Q: What surface of the target does this nanobody cover? The target is a DUF4926 domain-containing protein from Rhodocyclales, possibly just one domain of it.

Target sequence: MKTLEVVATLCDYPEWHIGRSETGTVVEVLDGDHVLVEFAHRTGIAYATVPMPIGELIQLKDTPAAPSEWGDA

Starting nanobody: EVQLQASGGGFVQPGGSLRLSCAASGATSDDYMTGWFRQAPGKEREFVSAIVSTVDEQHYYADSVKGRFTISRDNSKNTVYLQMNSLRAEDTATYYCAWYKLGLTFASIKYWGQGTQVTVSS

Predicted structure:
Amino acid sequence: MKTLEVVATLCDYPEWHIGRSETGTVVEVLDGDHVLVEFAHRTGIAYATVPMPIGELIQLKDTPAAPSEWGDA
Amino acid sequence: EVQLQASGGGFVQPGGSLRLSCAASGATSDDYMTGWFRQAPGKEREFVSAIVSTVDEQHYYADSVKGRFTISRDNSKNTVYLQMNSLRAEDTATYYCAWYKLGLTFASIKYWGQGTQVTVSS
């Protein structure tokens, strides 16, 4: 799994307010089993940033989301 | 607003050790991740290690540094440390710390510190 890949959750994460099948973008690869994922509204504004096990994600197409459109804070 | 001060870089021989520090000011009680990245001349910035502020205090290491580097946090000083042992020439880079707000937010929140130079002479 690489940065800028689009992924979807396989489970609900109520503690992060993220539902199953929610799409996000990989923003960092942390180790062989974990990534940092940024979930964003349709407007590109991030609404959650969460470290996730790779096994709890499914990779969608190799079409990057555009999280850089709203820039780093 | 979070401001980060990275320090502890220097010159070492191969096999030597250094300890980097990332001191944060303006930090909150929110969940966050502090990470270390490095960039050598002519190369892209790469992830090195990270630590999460939660009770579980999860640690992450890039494969290239696992077993040689140890990340830790001193909550009383709001400082994250990277102990670098068994240094090699390929570890030569400018090291940057970054701070990410985790969980629910209305905007992406990430801050970068100034770099600190690490040079391992071969």
């Amino acid at each position: 799994m690489k940065t800028l890949e689009v992924v979807a959750t396989l489970c609900d994460y109520p503690e992060w307010h993220i539902g199953r099948s929610e799409t996000g973008t990989v923003v960092e690869v942390l180790d062989g089993d974990h990534v940092l994922v940024e979930f964003a509204h349709r407007t590109g504004i991030a609404y959650a940033t969460v470290p996730m096990p790779i096994g709890e994600l499914i990779q969608l197409k190799d079409t990057p989301a555009a999280p850089s459109e709203w820039g780093d804070a | 607003e979070v401001q980060l001060q990275a320090s502890g870089g220097g010159f070492v021989q191969p096999g030597g050790s250094l300890r980097l520090s990332c001191a944060a000011s303006g930090a909150t009680s929110d969940d966050y991740m502090t990470g270390w990245f490095r960039q050598a001349p002519g190369k892209e910035r790469e992830f090195v290690s990270a630590i999460v502020s939660t009770v579980d205090e999860q640690h992450y290491y890039a494969d290239s540094v696992k077993g040689r580097f140890t990340i830790s946090r001193d909550n009383s000083k709001n400082t994250v440390y990277l102990q670098m042992n068994s240094l090699r020439a390929e570890d030569t880079a400018t090291y940057y710390c970054a701070w990410y707000k985790l969980g629910l937010t209305f905007a992406s929140i990430k801050y970068w510190g100034q770099g600190t130079q690490v040079t391992v002479s071969s």

A: It covers a face of strands and an adjoining loop. Binder framework residues F37, F47 and Y60 lie over target E28, L30, H34 and P51, while M33 in CDR1 and Y100 in CDR3 rest on target L36. Further along CDR3, L102 meets target W16 and T49, L104 meets H17, and S108 hydrogen-bonds to E38. Numbering is sequential along each chain, not an antibody scheme. All structures and binding outcomes here are computed, with no experiment behind them.

Q: Do G to A at position 103 and K to L at position 110, both in CDR3, strengthen or weaken the complex?

A: They are predicted to weaken it. Binder G103 grazes target W16, Y47 and A48, K110 has no lasting contact, and the mutant cannot be placed reliably. Glycine may allow a close approach that alanine obstructs, but either change could be responsible. The starting design remains the running best.

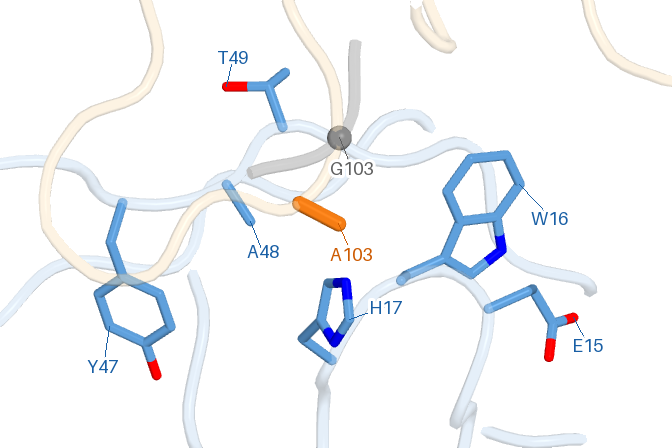
G to A at position 103 near target W16, Y47 and A48, with the old side chain gray, the new one orange and target residues blue. Throughout, dashed lines are the polar contacts of just the one model drawn; the discussion ignores those that don't recur across predictions.

Q: I'm deciding whether to order the mutant with D to L at position 31. Does it bind better or worse than the running best?

A: Worse; predicted binding drops, so D31 stays. This CDR1 aspartate has no regular partner on the target, and the leucine mutant has no dependable pose. The contacts don't explain the drop.

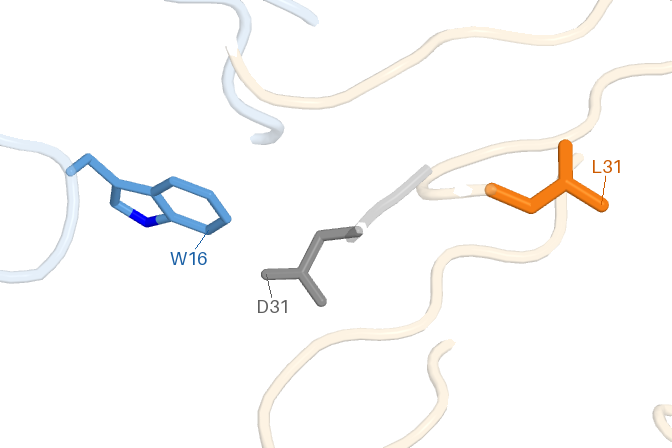
D to L at position 31, overlaid on the running best's pose, near target W16.

Q: With K to R at position 101, does the mutant bind more tightly than the running best?

A: No, about as tightly in the prediction, and K101 is kept. This CDR3 lysine makes no consistent contact with the target, and arginine preserves its charge. The mutant's placement is uncertain, though, so the tie says little about what arginine does there.

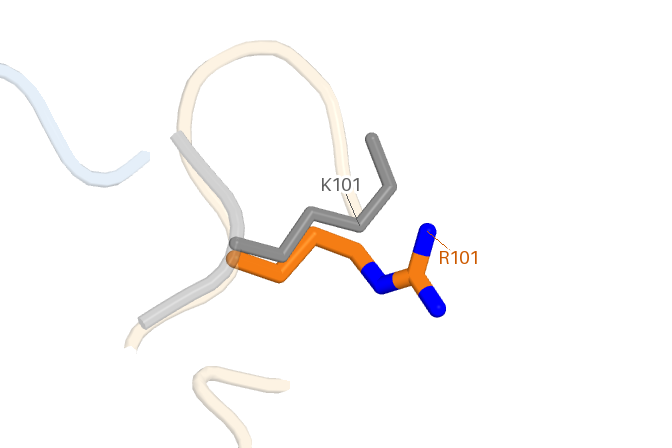
K to R at position 101, with no target residue close enough to be drawn.

Q: Tighter or looser binding after A to D at position 107?

A: Neither, really, as modelled. Binder A107 in CDR3 skims target I45 and A46, and aspartate skims only A46. The position seems peripheral enough to take a charge without much cost or benefit. The change is not carried forward.

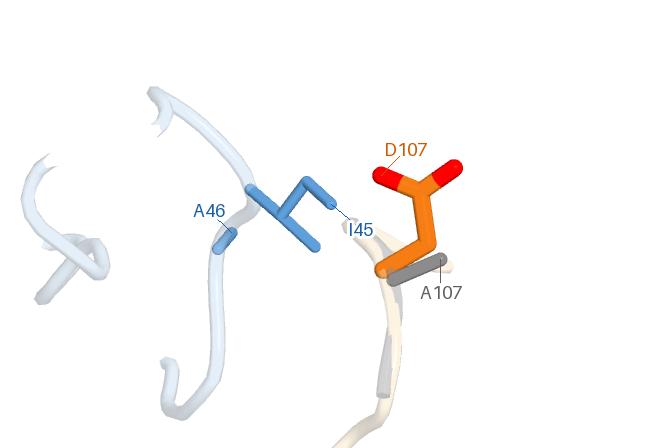
A to D at position 107 beside target I45 and A46.

Q: I'm worried that Y to R at position 100 with L to K at position 102 might wreck binding. Should I be?

A: Yes, binding is predicted to worsen. Binder Y100 lies against target L36 and L102 against W16 and T49, whereas the mutant finds no convincing pose. Putting charges against largely nonpolar surface is a plausible cause, though the two changes can't be separated. Both are dropped.

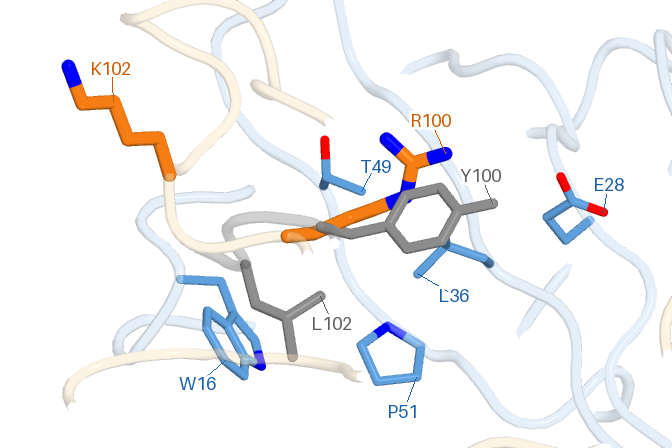
Y to R at position 100 and L to K at position 102, overlaid on the running best's pose, near target W16, L36 and T49.

Q: Does L to R at position 104 strengthen or weaken the complex?

A: It strengthens the predicted complex, and this mutant becomes the running best. The CDR3 leucine simply rests on target H17. Arginine keeps that contact, hydrogen-bonds to the H17 backbone and also lies against target Y47. Its long stem can cover aromatic rings while its tip donates hydrogen bonds, which probably suits this spot. Elsewhere, binder D31 now settles against target W16.

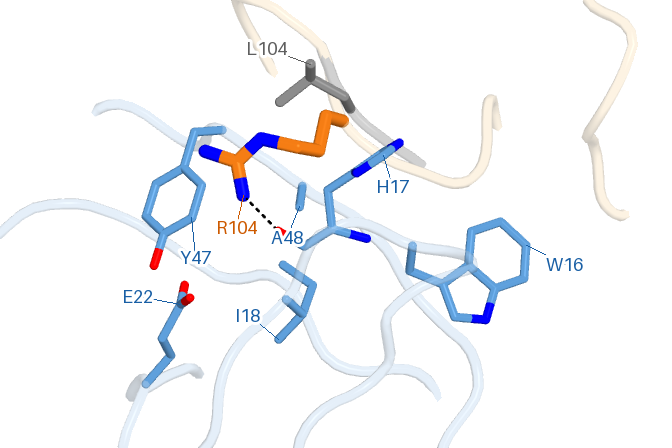
L to R at position 104 among target H17, E22 and Y47.

Q: Suppose I order S to M at position 108. Is binding better or worse than in the running best?

A: Neither; it is expected to be about the same. Binder S108 hydrogen-bonds to target E38, and methionine leans on that glutamate instead. The added packing may roughly repay the lost bond. Serine stays.

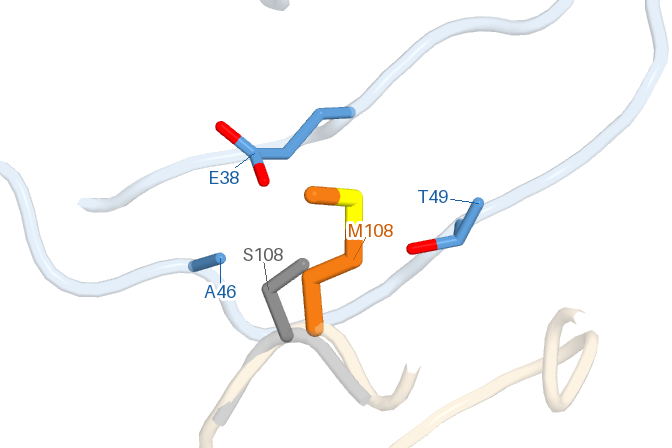
S to M at position 108 near target E38, A46 and T49.

Q: Does L to W at position 102 make binding tighter than in the running best?

A: No, the prediction is far less tight, and leucine is retained. Binder L102 now nestles among target W16, T49 and P51, but with tryptophan no reliable pose emerges. As this is a lone change, it suggests that being hydrophobic is not enough here: the large, rigid ring probably doesn't fit the space.

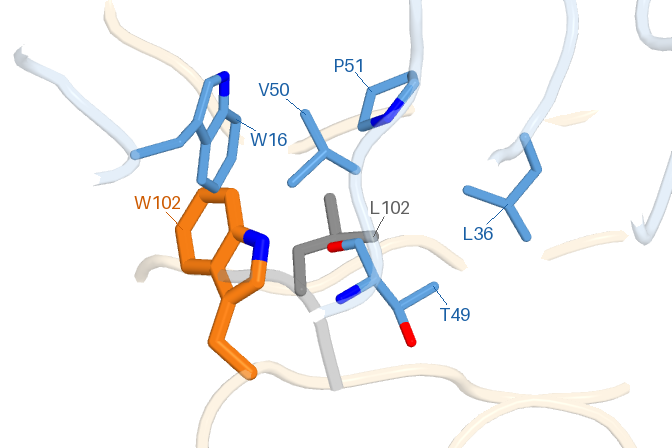
L to W at position 102, overlaid on the running best's pose, near target W16, T49 and P51.

Q: Tighter or looser after K to S at position 101 and L to N at position 102?

A: Looser, by the prediction, so neither is kept. Binder K101 only brushes target T49, while L102 sits against W16, T49 and P51. The mutant's position on the target is unresolved. Asparagine is close to leucine in size but polar, so lost hydrophobic packing is a likely explanation, although the serine may contribute.

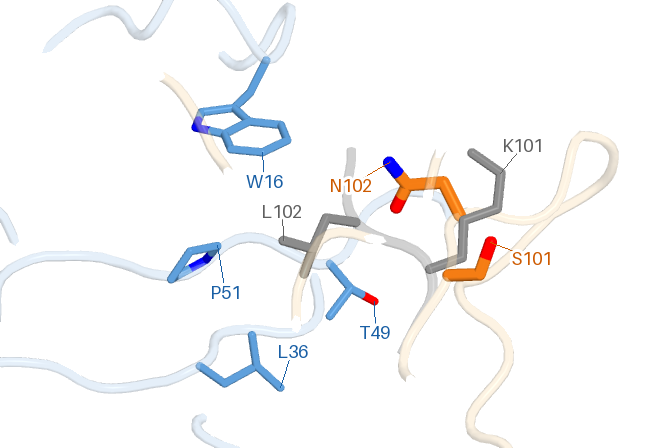
K to S at position 101 and L to N at position 102, overlaid on the running best's pose, near target W16, T49 and P51.

Q: Should I worry about Y to R at position 100 together with A to W at position 107?

A: Yes, modelled binding gets worse. In the running best, Y100 hydrogen-bonds to target E28 and rests on L36; arginine keeps only the L36 contact. Binder A107 grazes target A46, and tryptophan finds no steady partner despite its size. Either change could account for the decline, and both are discarded.

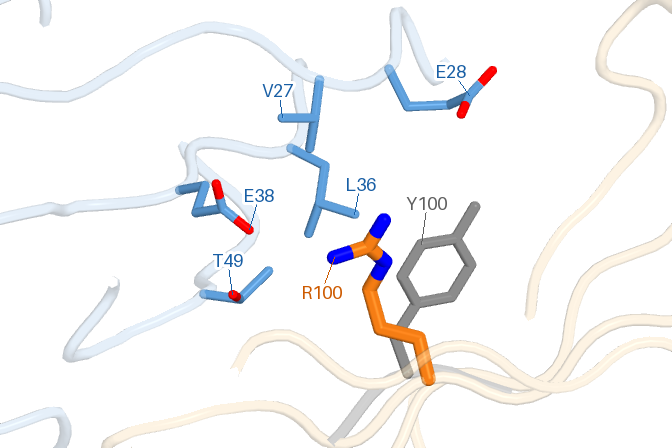
Y to R at position 100 near target E28, L36 and E38.

Q: Do T to S at position 54 and R to P at position 104 strengthen or weaken the complex?

A: They weaken it in the model. Binder T54, in CDR2, touches target W16, and the smaller serine doesn't. Proline at 104 lies on target W16 and H17 but gives up arginine's hydrogen bond to the H17 backbone and its contact with Y47. Binder D31 also leaves W16. With losses at both changed sites, neither can take all the blame. T54 and R104 remain.

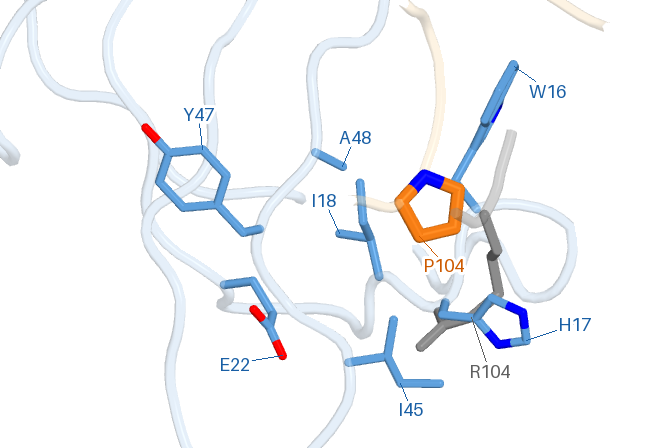
R to P at position 104 near target W16, H17 and Y47.

Q: What about ordering D to L at position 31 now that R104 is in place? Better or worse than the running best?

A: Far worse; predicted binding drops sharply. Binder D31 now lies against target W16, and the leucine mutant again has no trustworthy pose. Leucine might seem a natural partner for tryptophan, but this site may be exposed enough to prefer a polar tip. Aspartate is kept.

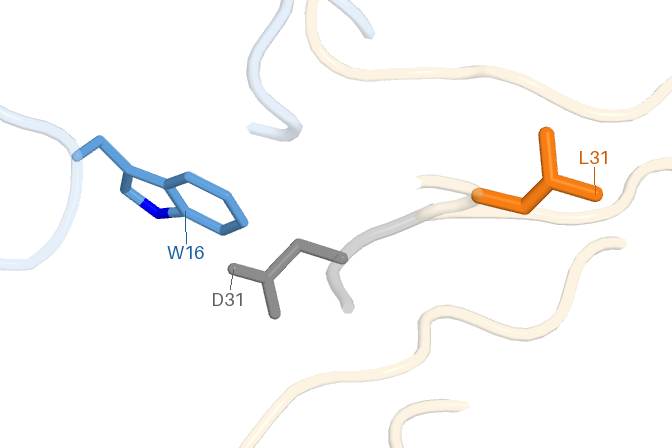
D to L at position 31, overlaid on the pose of the running best containing R104, beside target W16.

Q: With L to K at position 102 and G to Q at position 103, does the mutant bind more tightly?

A: No, it is predicted to bind far less tightly, and both changes are rejected. Binder L102 fits against target W16, T49 and P51, and G103 makes a backbone-to-backbone hydrogen bond with T49. The mutant cannot be positioned with confidence. Lysine could put a charge into the leucine's niche and glutamine could crowd the backbone pairing, but their effects aren't separable.

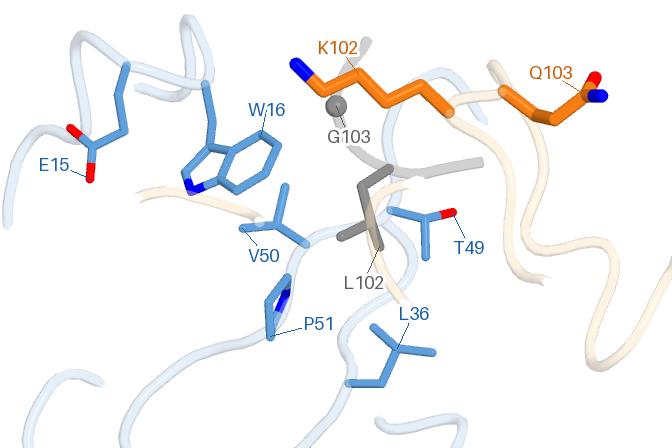
L to K at position 102 and G to Q at position 103, overlaid on the running best's pose, near target W16, T49 and P51.

Q: Tighter or looser after Y to I at position 100 and F to D at position 106?

A: Tighter, as computed, and both changes enter the running best. Binder Y100 hydrogen-bonds to target E28 and touches L36; isoleucine instead meets W70 in the target's tail, as K110 now does too. Binder M33 loses a contact with target L30. At 106, phenylalanine and aspartate alike only skim target I45 and A46. The tail contacts might help, as might removing an underused hydrophobic ring, but neither change can be credited alone.

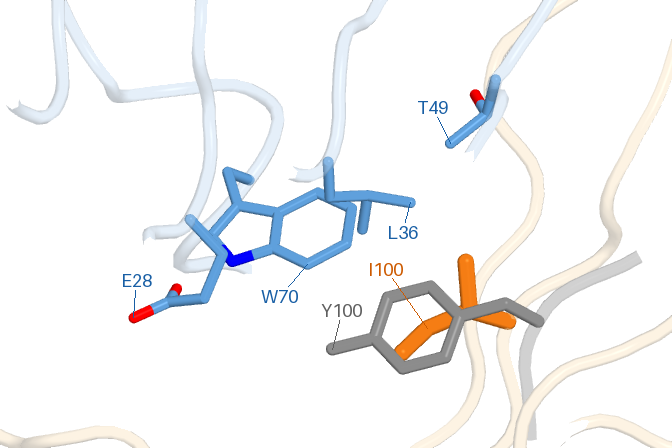
Y to I at position 100 near target E28, L36 and W70.

Q: I'm worried S to M at position 108 might hurt this running best. Should I be?

A: Yes, this time binding is predicted to worsen, so S108 stays. Serine's hydrogen bond to target E38 is lost again, but now methionine merely brushes E38, A46 and T49. It seems to lack the packing that compensated before. A change that is neutral in one design can be costly in a close relative.

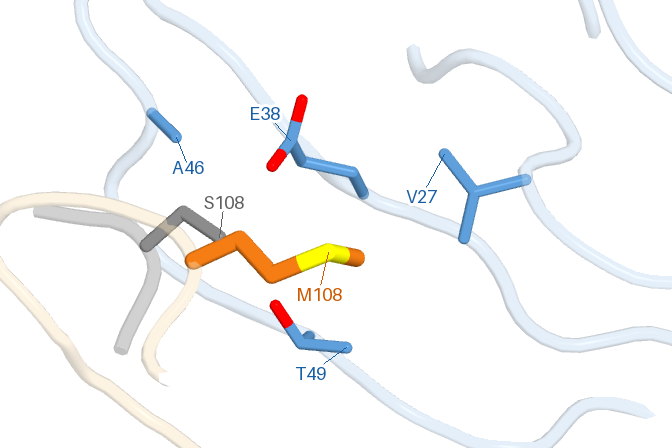
S to M at position 108, in the design containing I100 and D106, near target E38, A46 and T49.

Q: Does K to R at position 110 strengthen or weaken the complex?

A: It does neither in the prediction, and lysine is retained. Binder K110 hydrogen-bonds to the backbone of target E69 and lies against W70. Arginine only grazes target V27, E28 and L36, and binder I100 loses W70 as well. Since the outcome hardly moves, these tail contacts probably contribute little.

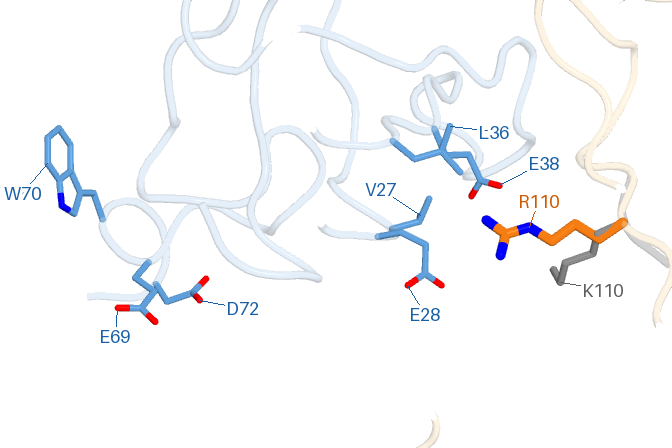
K to R at position 110 near target E28, E69 and W70.

Q: If I order V to I at position 55, is binding better or worse than in the running best?

A: Neither; predicted binding is about the same, and V55 stays. This CDR2 position has no stable target contact with either side chain. Binder I100 and K110 both lose target W70 without evident cost, another sign that the tail is an unreliable partner.

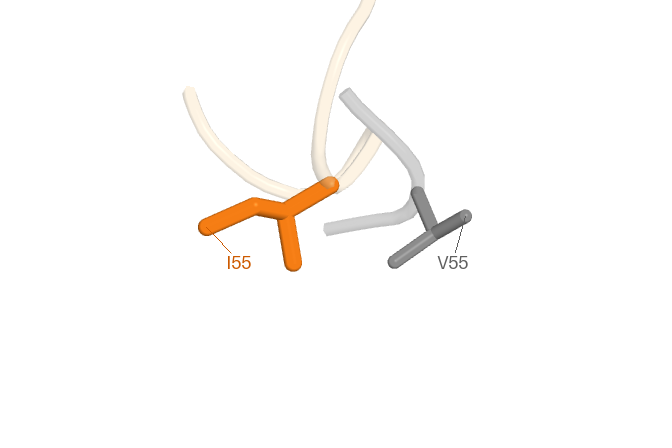
V to I at position 55, with no target residue close enough to be drawn.

Q: Does the mutant with D to R at position 31 bind more tightly than the running best?

A: Yes, it is predicted to bind more tightly, and it becomes the running best. Like aspartate, arginine lies against target W16, but it also hydrogen-bonds to the backbone of E15. Elsewhere, binder R104 gains a salt bridge with target E22. Given leucine's poor showing, the site appears to reward a side chain that can both cover the ring and reach a polar partner.

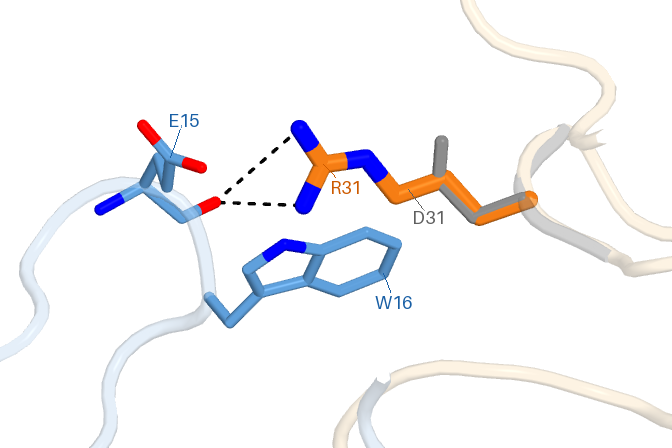
D to R at position 31 beside target E15 and W16.

Q: Which design is best overall?

A: That one, which carries R31, I100, R104 and D106. Its predicted binding is far better than the start's, though the modelled interface is only moderately confident.

Final sequence: EVQLQASGGGFVQPGGSLRLSCAASGATSDRYMTGWFRQAPGKEREFVSAIVSTVDEQHYYADSVKGRFTISRDNSKNTVYLQMNSLRAEDTATYYCAWIKLGRTDASIKYWGQGTQVTVSS

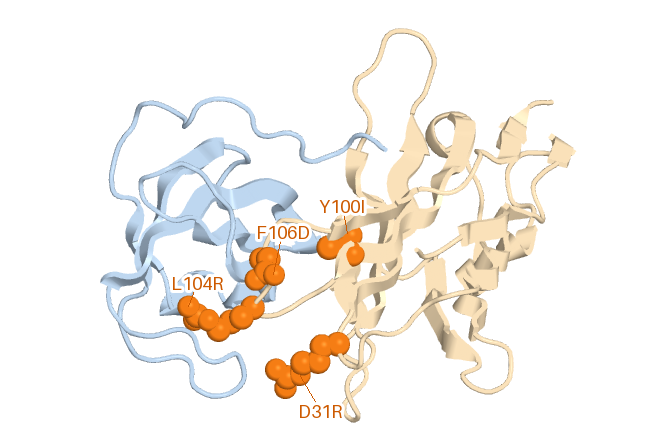
The whole final complex, with the target pale blue, the binder pale orange and side chains that differ from the start as orange spheres.

Q: What does this target want from a binder?

A: The predictions favor a CDR3 that pairs backbone to backbone with a target strand, binder G103 with T49 and T105 with Y47. Beside that pairing, they favor a medium-sized hydrophobic side chain, leucine, at 102 against target W16, T49 and P51, and serine at 108 to hydrogen-bond with E38. Arginines at 31 and 104 suit the target's W16 and H17 loop, combining aromatic contact with backbone hydrogen bonds and, for R104, a salt bridge to E22.

Binder M33, F37, F47 and Y60 supply hydrophobic and aromatic cover over target L36, E28, L30, H34 and P51, although no mutant tests them. I100 and D106 are supported only as a pair.

The predictions argue against tryptophan at 102, leucine at 31 and methionine at 108. Less directly, because these come with other changes, they disfavor polar or charged residues at 102, side chains at 103, proline at 104 and arginine at 100. They give little reason to build around the target's W70 tail.